The target was an acyl-CoA thioesterase from Eubacteriales.

Target sequence: MNFVYERKINYYETDKMGIVHHSNYIRFLEEARAYWLESIGLSMQELERRGYTIPTLEVRIKYKRHVTCGDIITIRPAVTEYNGLRITVCYEVLNKANASTVIEAMTKHCFTSDKLKPINMKKHDMEIYQKFEDLFSLAKNSEEKWTKFAQ

Starting nanobody, numbered sequentially along the chain: EVKLVESGGGLVQPGGSLRLSCAASGFSGPITEMAWYRQTPGKQRDLVADIDSGGSTNYGDSVKGRFTISRDNTKNTVYLQMNSLKPEDTAVYYCTAKVLVRADQDVSFTSWGQGTQVTVSS

Structure prediction before any mutation:
């Protein structure tokens, strides 16, 4: 476990029932992913400067427990599939107060140029390729099991 | 790039002492908390000690009175002085640093080091 994002739930992120609107979890996953990549030198600004984007191809979320305004959630991302063309990130999302699972989540992405043409990072930028490979190797060597979606 | 580099682990006899250190670099905001965790195979990571930027500390019950955490704010370095070591203290010790990102929403992230092995045996 090399990175944990945490944030407090704001009132405007909840719906009329007082729980987080299901769509906002996608935004929370993006926050965690962006800071995680920034921590290894791959901020969105740096990727754009180098001429790369990482568009999202798929988001899957299973809603387990709700959280309300004032609760703190933790999000721990992991690379569970990677080959330099595509990347899959899984997320552990917990209520900090009791360590219970809030959602199970996965996102899939590809690597593209700034013109949205697919690229193979192993051929185009070995430094970036290796950074994601290191994250993937870390998850593979972990004793943790990650949710499999859409077998 | 964020880096946490632990050092000072090793093999020591029961009753001995070790001093761990961990240097943090590459953080883009203030480091509000640094901590040491430890893990034995097959178990969850346990908090050993933490220290905030103001010097306030907390210790796990099993190490209180034997271990001392300290912090050099100018070098972003945390230390763990481990005295009166027991075989039960054998573990991989991980350094962590928590950086504040957005105070108005209590947004922060925590990064972990690679760990350093401490082995206590005769």
């Amino acid at each position: 476990m090399n990175f944990v994002y945490e944030r407090k739930i704001n009132y405007y992120e909840t719906d009329k029932m007082g729980i987080v609107h299901h769509s906002n979890y996608i935004r929370f996953l993006e926050e965690a992913r962006a800071y995680w990549l920034e921590s290894i030198g791959l901020s969105m600004q740096e990727l754009e400067r180098r001429g790369y984007t990482i568009p999202t191809l798929e988001v899957r979320i299973k809603y387990k427990r709700h959280v309300t305004c004032g609760d703190i959630i933790t999000i721990r991302p992991a690379v569970t599939e990677y080959n330099g063309l595509r990347i899959t990130v899984c997320y552990e999302v917990l209520n900090k107060a009791n360590a219970s699972t809030v959602i199970e989540a996965m996102t899939k992405h590809c690597f593209t140029s700034d013109k949205l043409k697919p690229i193979n990072m192993k051929k185009h930028d070995m430094e970036i390729y290796q950074k994601f490979e290191d994250l993937f190797s870390l998850a593979k060597n972990s004793e943790e099991k990650w949710t499999k979606f859409a077998q | 790039e964020v880096k946490l580099v632990e050092s000072g682990g090793g093999l020591v006899q029961p009753g001995g002492s070790l001093r761990l250190s961990c240097a943090a670099s590459g953080f883009s905001g203030p480091i509000t908390e640094m901590a040491w965790y430890r893990q034995t195979p097959g178990k969850q990571r346990d908090l050993v000690a933490d220290i905030d930027s103001g010097g306030s500390t907390n210790y796990g019950d099993s190490v209180k009175g034997r271990f001392t955490i300290s912090r050099d704010n100018t070098k972003n370095t945390v230390y763990l002085q481990m005295n009166s070591l027991k075989p039960e203290d054998t573990a991989v010790y991980y350094c962590t640093a928590k950086v504040l990102v957005r105070a108005d929403q209590d947004v922060s992230f925590t990064s972990w080091g690679q760990g350093t092995q401490v082995t206590v045996s005769s």

All structures and effects on binding described here are a computational model's predictions, plausible perhaps, but not measured.

## Candidate 1: V101I

Val101, in the binder's CDR3, rested against Tyr35 on a target helix. Its replacement by isoleucine was predicted to be tolerated, ranking about level with the starting design, which remained the baseline. Ile101 also met Tyr35, and its extra carbon found no new partner.

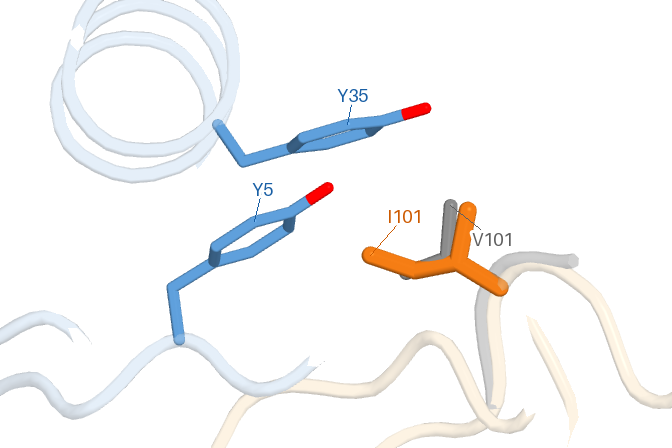
V101I near Tyr5 and Tyr35, with the old side chain gray, the new one orange and target residues blue. Here and below, any dashes link polar atoms that lie close in one sampled model; some don't hold up in repeat predictions, and the text doesn't count them.

## Candidate 2: V107I

V107I enlarged a CDR3 valine that lay against Tyr5 on a target strand. The candidate ranked better and became the baseline. Ile107 kept the Tyr5 contact and also reached target Arg7, suggesting that the added carbon covered more of the strand.

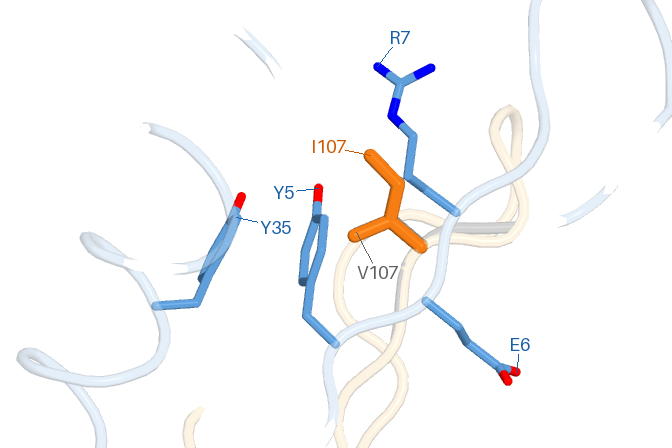
V107I with target Tyr5, Glu6, Arg7 and Tyr35.

## Candidate 3: I107L

Ile107, in contact with target Tyr5 and Arg7, was exchanged for its isomer leucine. This was predicted to be severely damaging, and isoleucine stayed. No reliable complex emerged. Valine and isoleucine both branch at the beta carbon and favor an extended backbone, so shape probably mattered more than hydrophobicity alone.

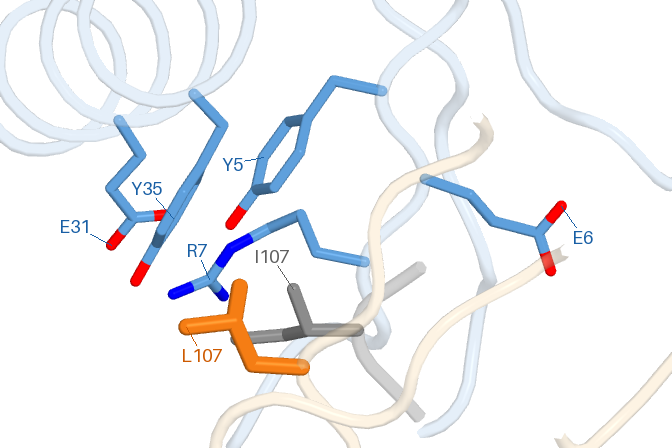
I107L with target Tyr5, Glu6, Arg7, Glu31 and Tyr35.

## Candidate 4: T110M

Methionine replaced CDR3 Thr110, whose backbone was hydrogen-bonded to that of target Val4. The candidate ranked far worse and was dropped. It could not be placed on the target with confidence. Beta-branched threonine may have helped hold the backbone in a shape suited to strand pairing.

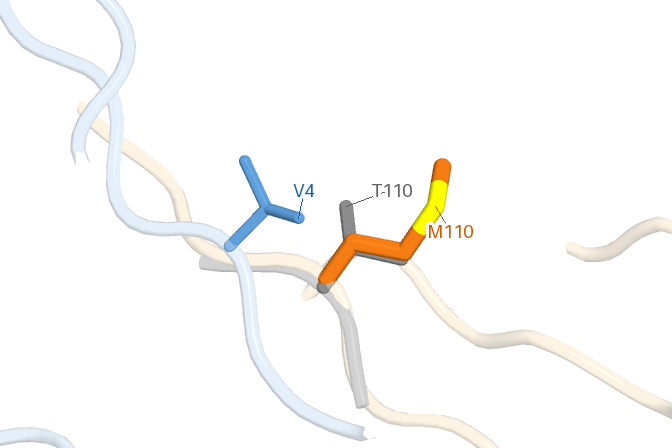
T110M laid onto the baseline's pose, beside target Val4.

## Candidate 5: F109M

Phe109 of CDR3 nestled against the target's aromatic Phe3, Tyr5 and Tyr35. Replacing it with methionine was predicted to be highly damaging, so the baseline stood. The binding arrangement became uncertain, perhaps because a flexible chain could not supply the broad, rigid face of a ring.

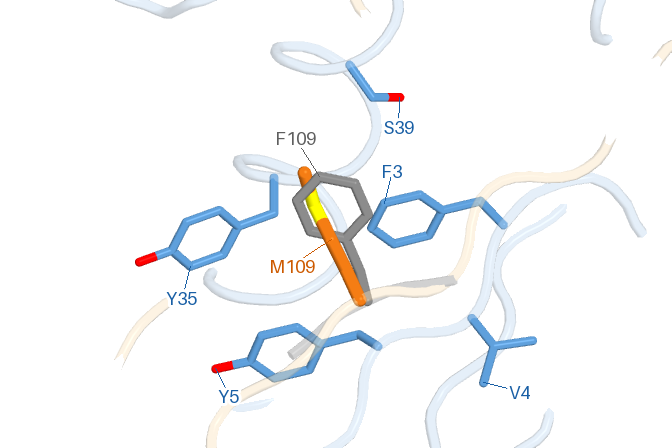
F109M with target Phe3, Val4, Tyr5, Tyr35 and Ser39.

## Candidate 6: G29Y

G29Y put tyrosine in place of a CDR1 glycine that had no consistent contact with the target. The candidate ranked far better, and the replacement joined V107I in the baseline. Tyr29 leaned against Glu38 on the target helix and hydrogen-bonded to it. This added anchor apparently outweighed the loss of a side-chain hydrogen bond between binder Ser108 and target Glu6.

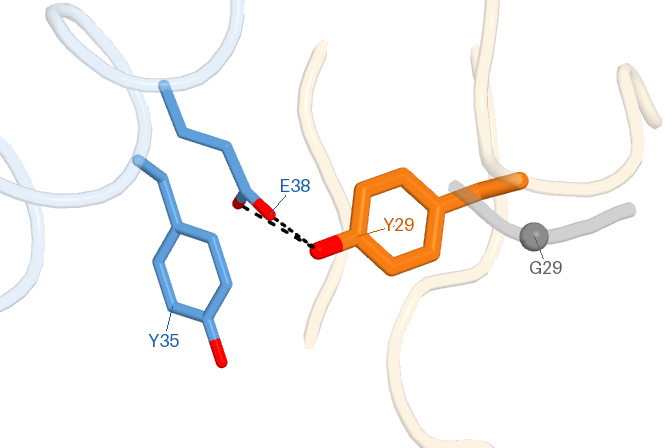
G29Y with target Tyr35 and Glu38.

## Candidate 7: S108N

Ser108 in CDR3, still paired backbone to backbone with target Glu6, was changed to asparagine. The replacement was predicted to be very damaging and was not kept. No dependable pose was available to explain why, although asparagine's tendency to favor turns might have disturbed the pairing.

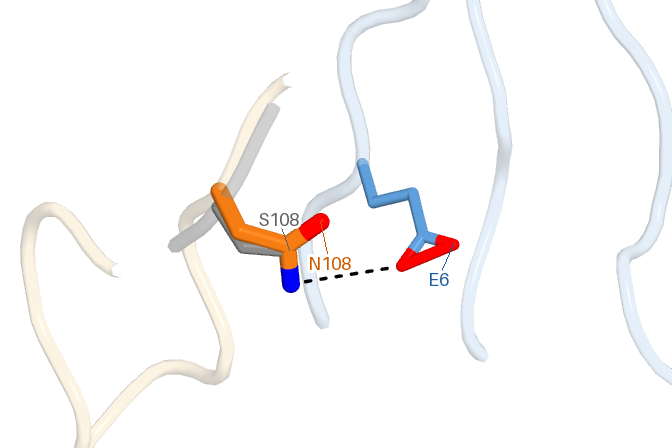
S108N beside target Glu6.

## Candidate 8: Y29F

Y29F removed the hydroxyl from the binder's Tyr29, which touched and hydrogen-bonded to target Glu38. This candidate ranked far worse, leaving tyrosine in place. Phe29 made no lasting contact with the target, implying that the hydroxyl's bond had held the ring at the interface.

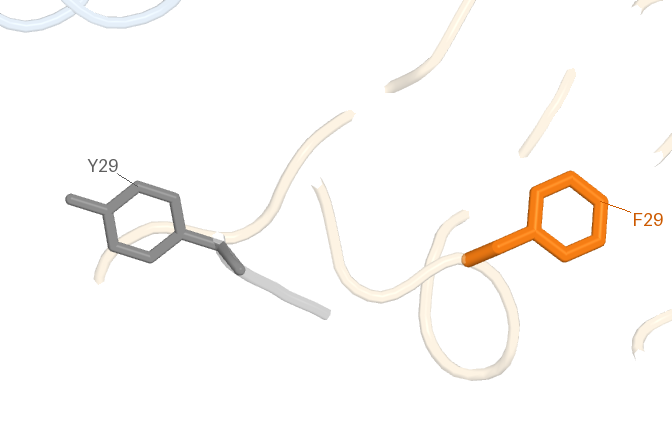
Y29F with the baseline binder laid onto the new pose and no target residue near enough to draw.

## Candidate 9: Y29N

The same tyrosine, partner of target Glu38, was next replaced by the smaller, polar asparagine. The predicted effect was severely damaging, and Tyr29 was retained. The complex could not be modelled confidently. Asparagine can donate hydrogen bonds, but it probably lacked the reach to engage the glutamate.

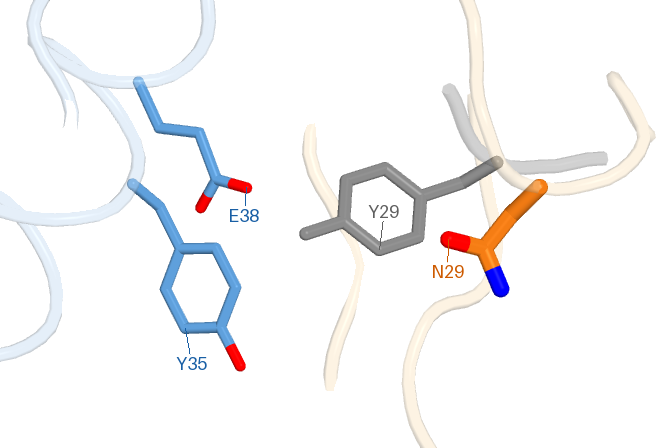
Y29N with target Tyr35 and Glu38.

## Candidate 10: F109W

Tryptophan replaced the binder's Phe109, which in this baseline contacted target Phe3 and Tyr35. The ranking hardly moved, and phenylalanine stayed. Trp109 preserved those contacts and extended to target Ser39, so the site seemed to accept a larger ring without rewarding it.

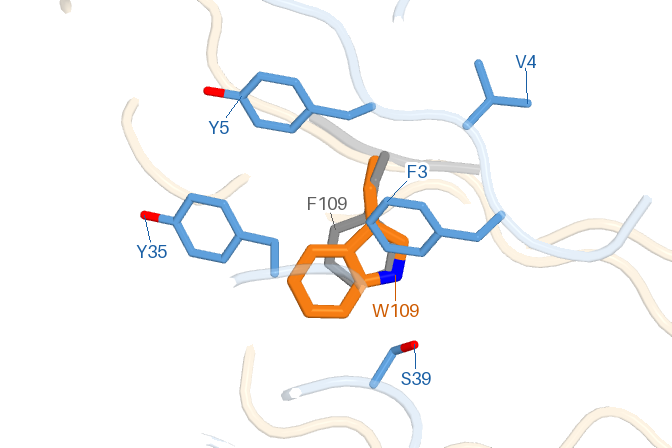
F109W with target Phe3, Val4, Tyr5, Tyr35 and Ser39.

## Candidate 11: T110F

T110F introduced a ring where the binder's Thr110 paired with the backbone of target Val4. The candidate ranked worse and was set aside. Phe110 maintained the pairing, and the backbone of binder Gly113 gained a hydrogen bond to target Asn2. The contacts therefore did not explain the decline, though beta branching had again been lost.

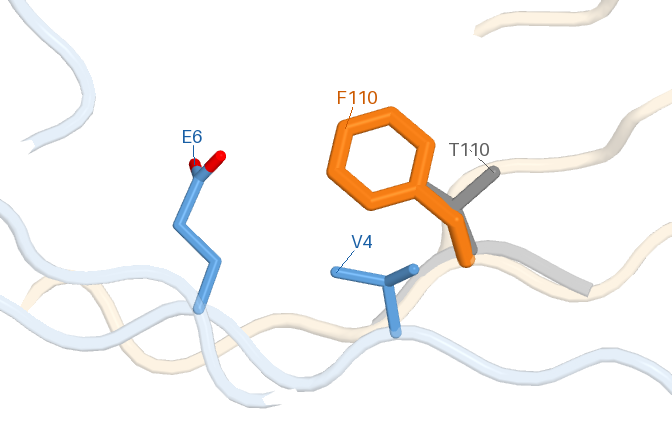
T110F with target Val4 and Glu6.

## Candidate 12: D106Q

Asp106 in CDR3 lay against Lys8 of the target strand and formed a salt bridge with it. Its replacement by glutamine was predicted to be damaging, and aspartate remained. Gln106 still touched Lys8, but a neutral amide could not form the salt bridge, which may have mattered in this baseline.

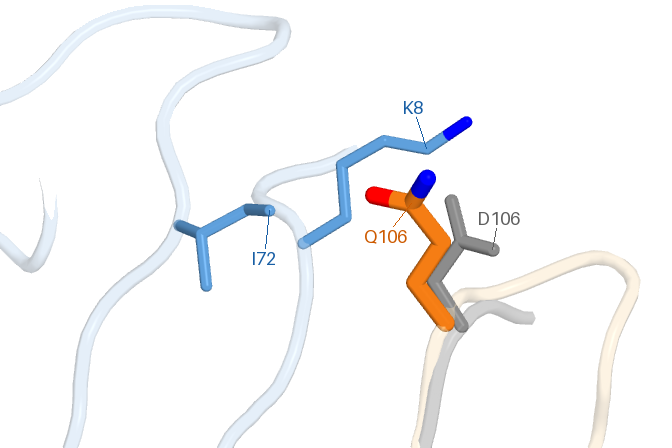
D106Q with target Lys8 and Ile72.

## Candidate 13: D106Y

Tyrosine was then tried in place of the same aspartate, the ionic partner of target Lys8. It ranked worse and was not adopted. Tyr106 rested on the lysine without a salt bridge, suggesting that a larger neutral side chain suited this spot poorly.

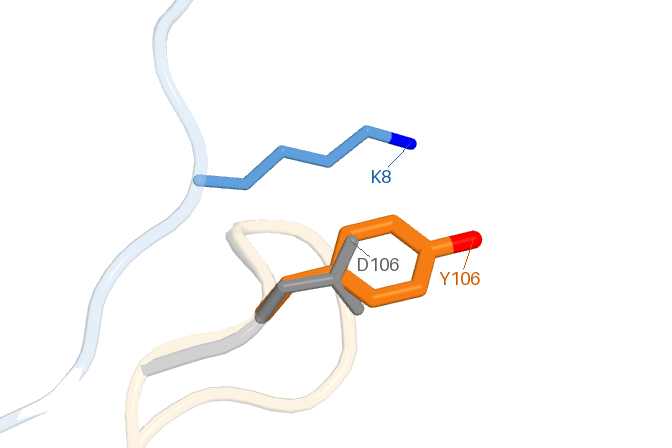
D106Y beside target Lys8.

## Candidate 14: S111K

S111K lengthened a CDR3 residue that only grazed target Asn2 and Phe3. The replacement was predicted to be advantageous and entered the baseline. Lys111 lay along target Phe3 and Ser39 and hydrogen-bonded to the serine. Its long hydrocarbon stem and polar tip probably let it span the target's strand and helix.

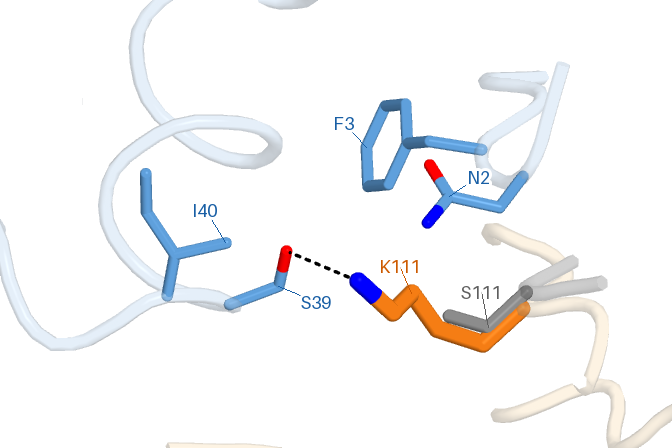
S111K with target Asn2, Phe3, Ser39 and Ile40.

## Candidate 15: F109M

With Tyr29 and Lys111 now in the binder, methionine again replaced Phe109, which sat against target Phe3 and Tyr35. The candidate ranked far worse and was discarded. Met109 reached Phe3 but lost Tyr35, supporting the idea that a ring was needed to engage both.

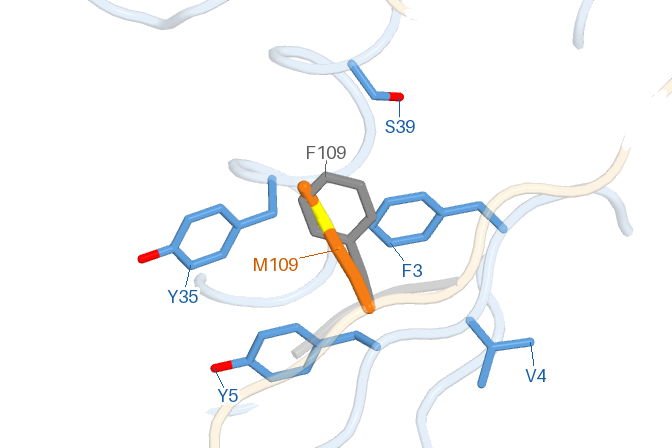
F109M among target Phe3, Val4, Tyr5, Tyr35 and Ser39.

## Candidate 16: D106E

In the current baseline, Asp106 touched target Lys8 but no longer formed a salt bridge. Lengthening it to glutamate was predicted to be tolerated, and the baseline was unchanged. Glu106 kept the contact and restored the bridge, so that charge pair seemed to add little in this setting.

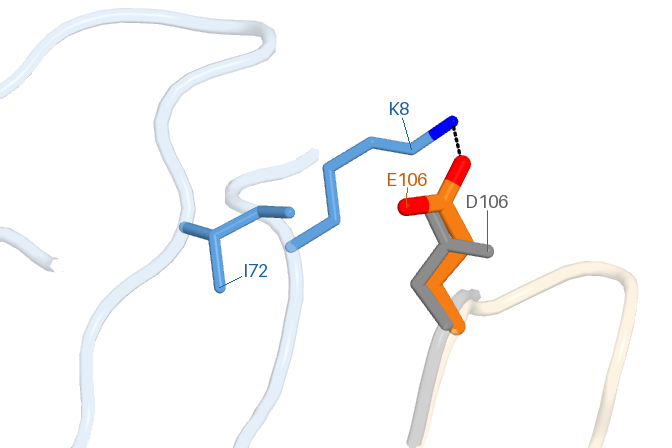
D106E with target Lys8 and Ile72.

## Candidate 17: S108R

Arginine replaced the binder's Ser108, the backbone partner of target Glu6. The candidate ranked about the same, and serine was kept. Arg108 preserved the pairing and added side-chain packing against Glu6, while binder Asp106 lost its packing against target Lys8. These changes may have cancelled out. Size alone was thus unlikely to explain the earlier result with asparagine.

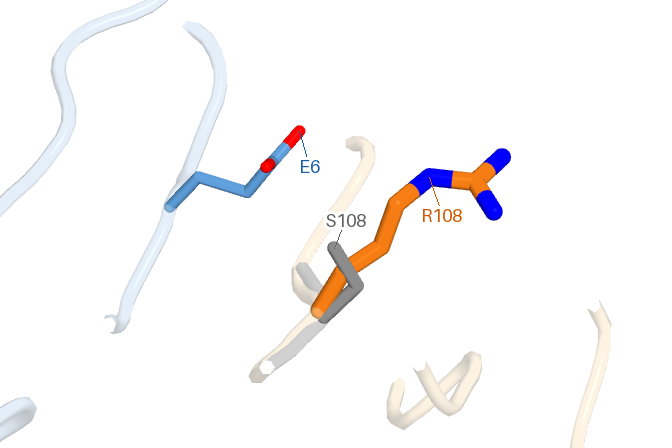
S108R beside target Glu6.

## Candidate 18: D106G

D106G removed the binder side chain that lay against target Lys8. The replacement was predicted to be tolerated but did not displace the baseline. Gly106 only brushed target Glu6, Arg7 and Lys8. Aspartate was apparently dispensable once its salt bridge was absent, whereas glutamine and tyrosine had been compared with a baseline that still had the bridge.

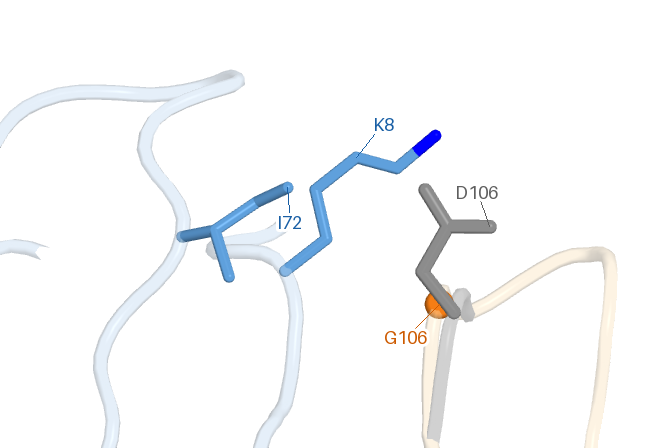
D106G with target Lys8 and Ile72.

## What the predictions favored

The best design was candidate 14, carrying G29Y, V107I and S111K. It ranked far better than the start, and its interface was predicted with confidence.

Final sequence: EVKLVESGGGLVQPGGSLRLSCAASGFSYPITEMAWYRQTPGKQRDLVADIDSGGSTNYGDSVKGRFTISRDNTKNTVYLQMNSLKPEDTAVYYCTAKVLVRADQDISFTKWGQGTQVTVSS

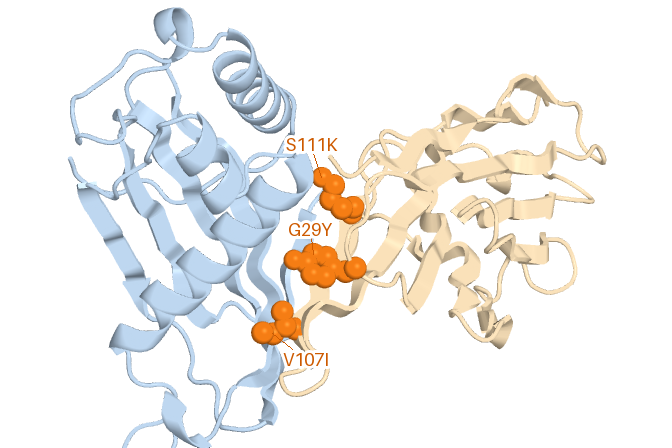
The final complex, with the target pale blue, the binder pale orange and side chains that differ from the start as orange spheres.

The predictions favored a binder that ran alongside the target's N-terminal strand, pairing the backbones of its Ser108, Thr110 and Trp112 with target Glu6, Val4 and Asn2. The target's helical surface was engaged by binder Val101 at Tyr35, Val2 at Ser39 and Glu1 at Ile40. Salt bridges joined binder Glu1 and Lys98 to target Lys131 and Glu6, although no replacement tested them.

The preferred binder side chains were isoleucine at 107 against target Tyr5, an aromatic ring at 109 against Phe3 and Tyr35, and threonine at 110. Tyrosine at 29 and lysine at 111 combined packing with hydrogen bonds to target Glu38 and Ser39, respectively. There was latitude for isoleucine at 101 and, in the final background, for arginine at 108 or either glutamate or glycine at 106.

The predictions argued most strongly against phenylalanine or asparagine at 29, leucine at 107, asparagine at 108 and methionine at 109 or 110. They also disfavored phenylalanine at 110 and larger neutral residues at 106, at least where aspartate had formed a salt bridge with target Lys8.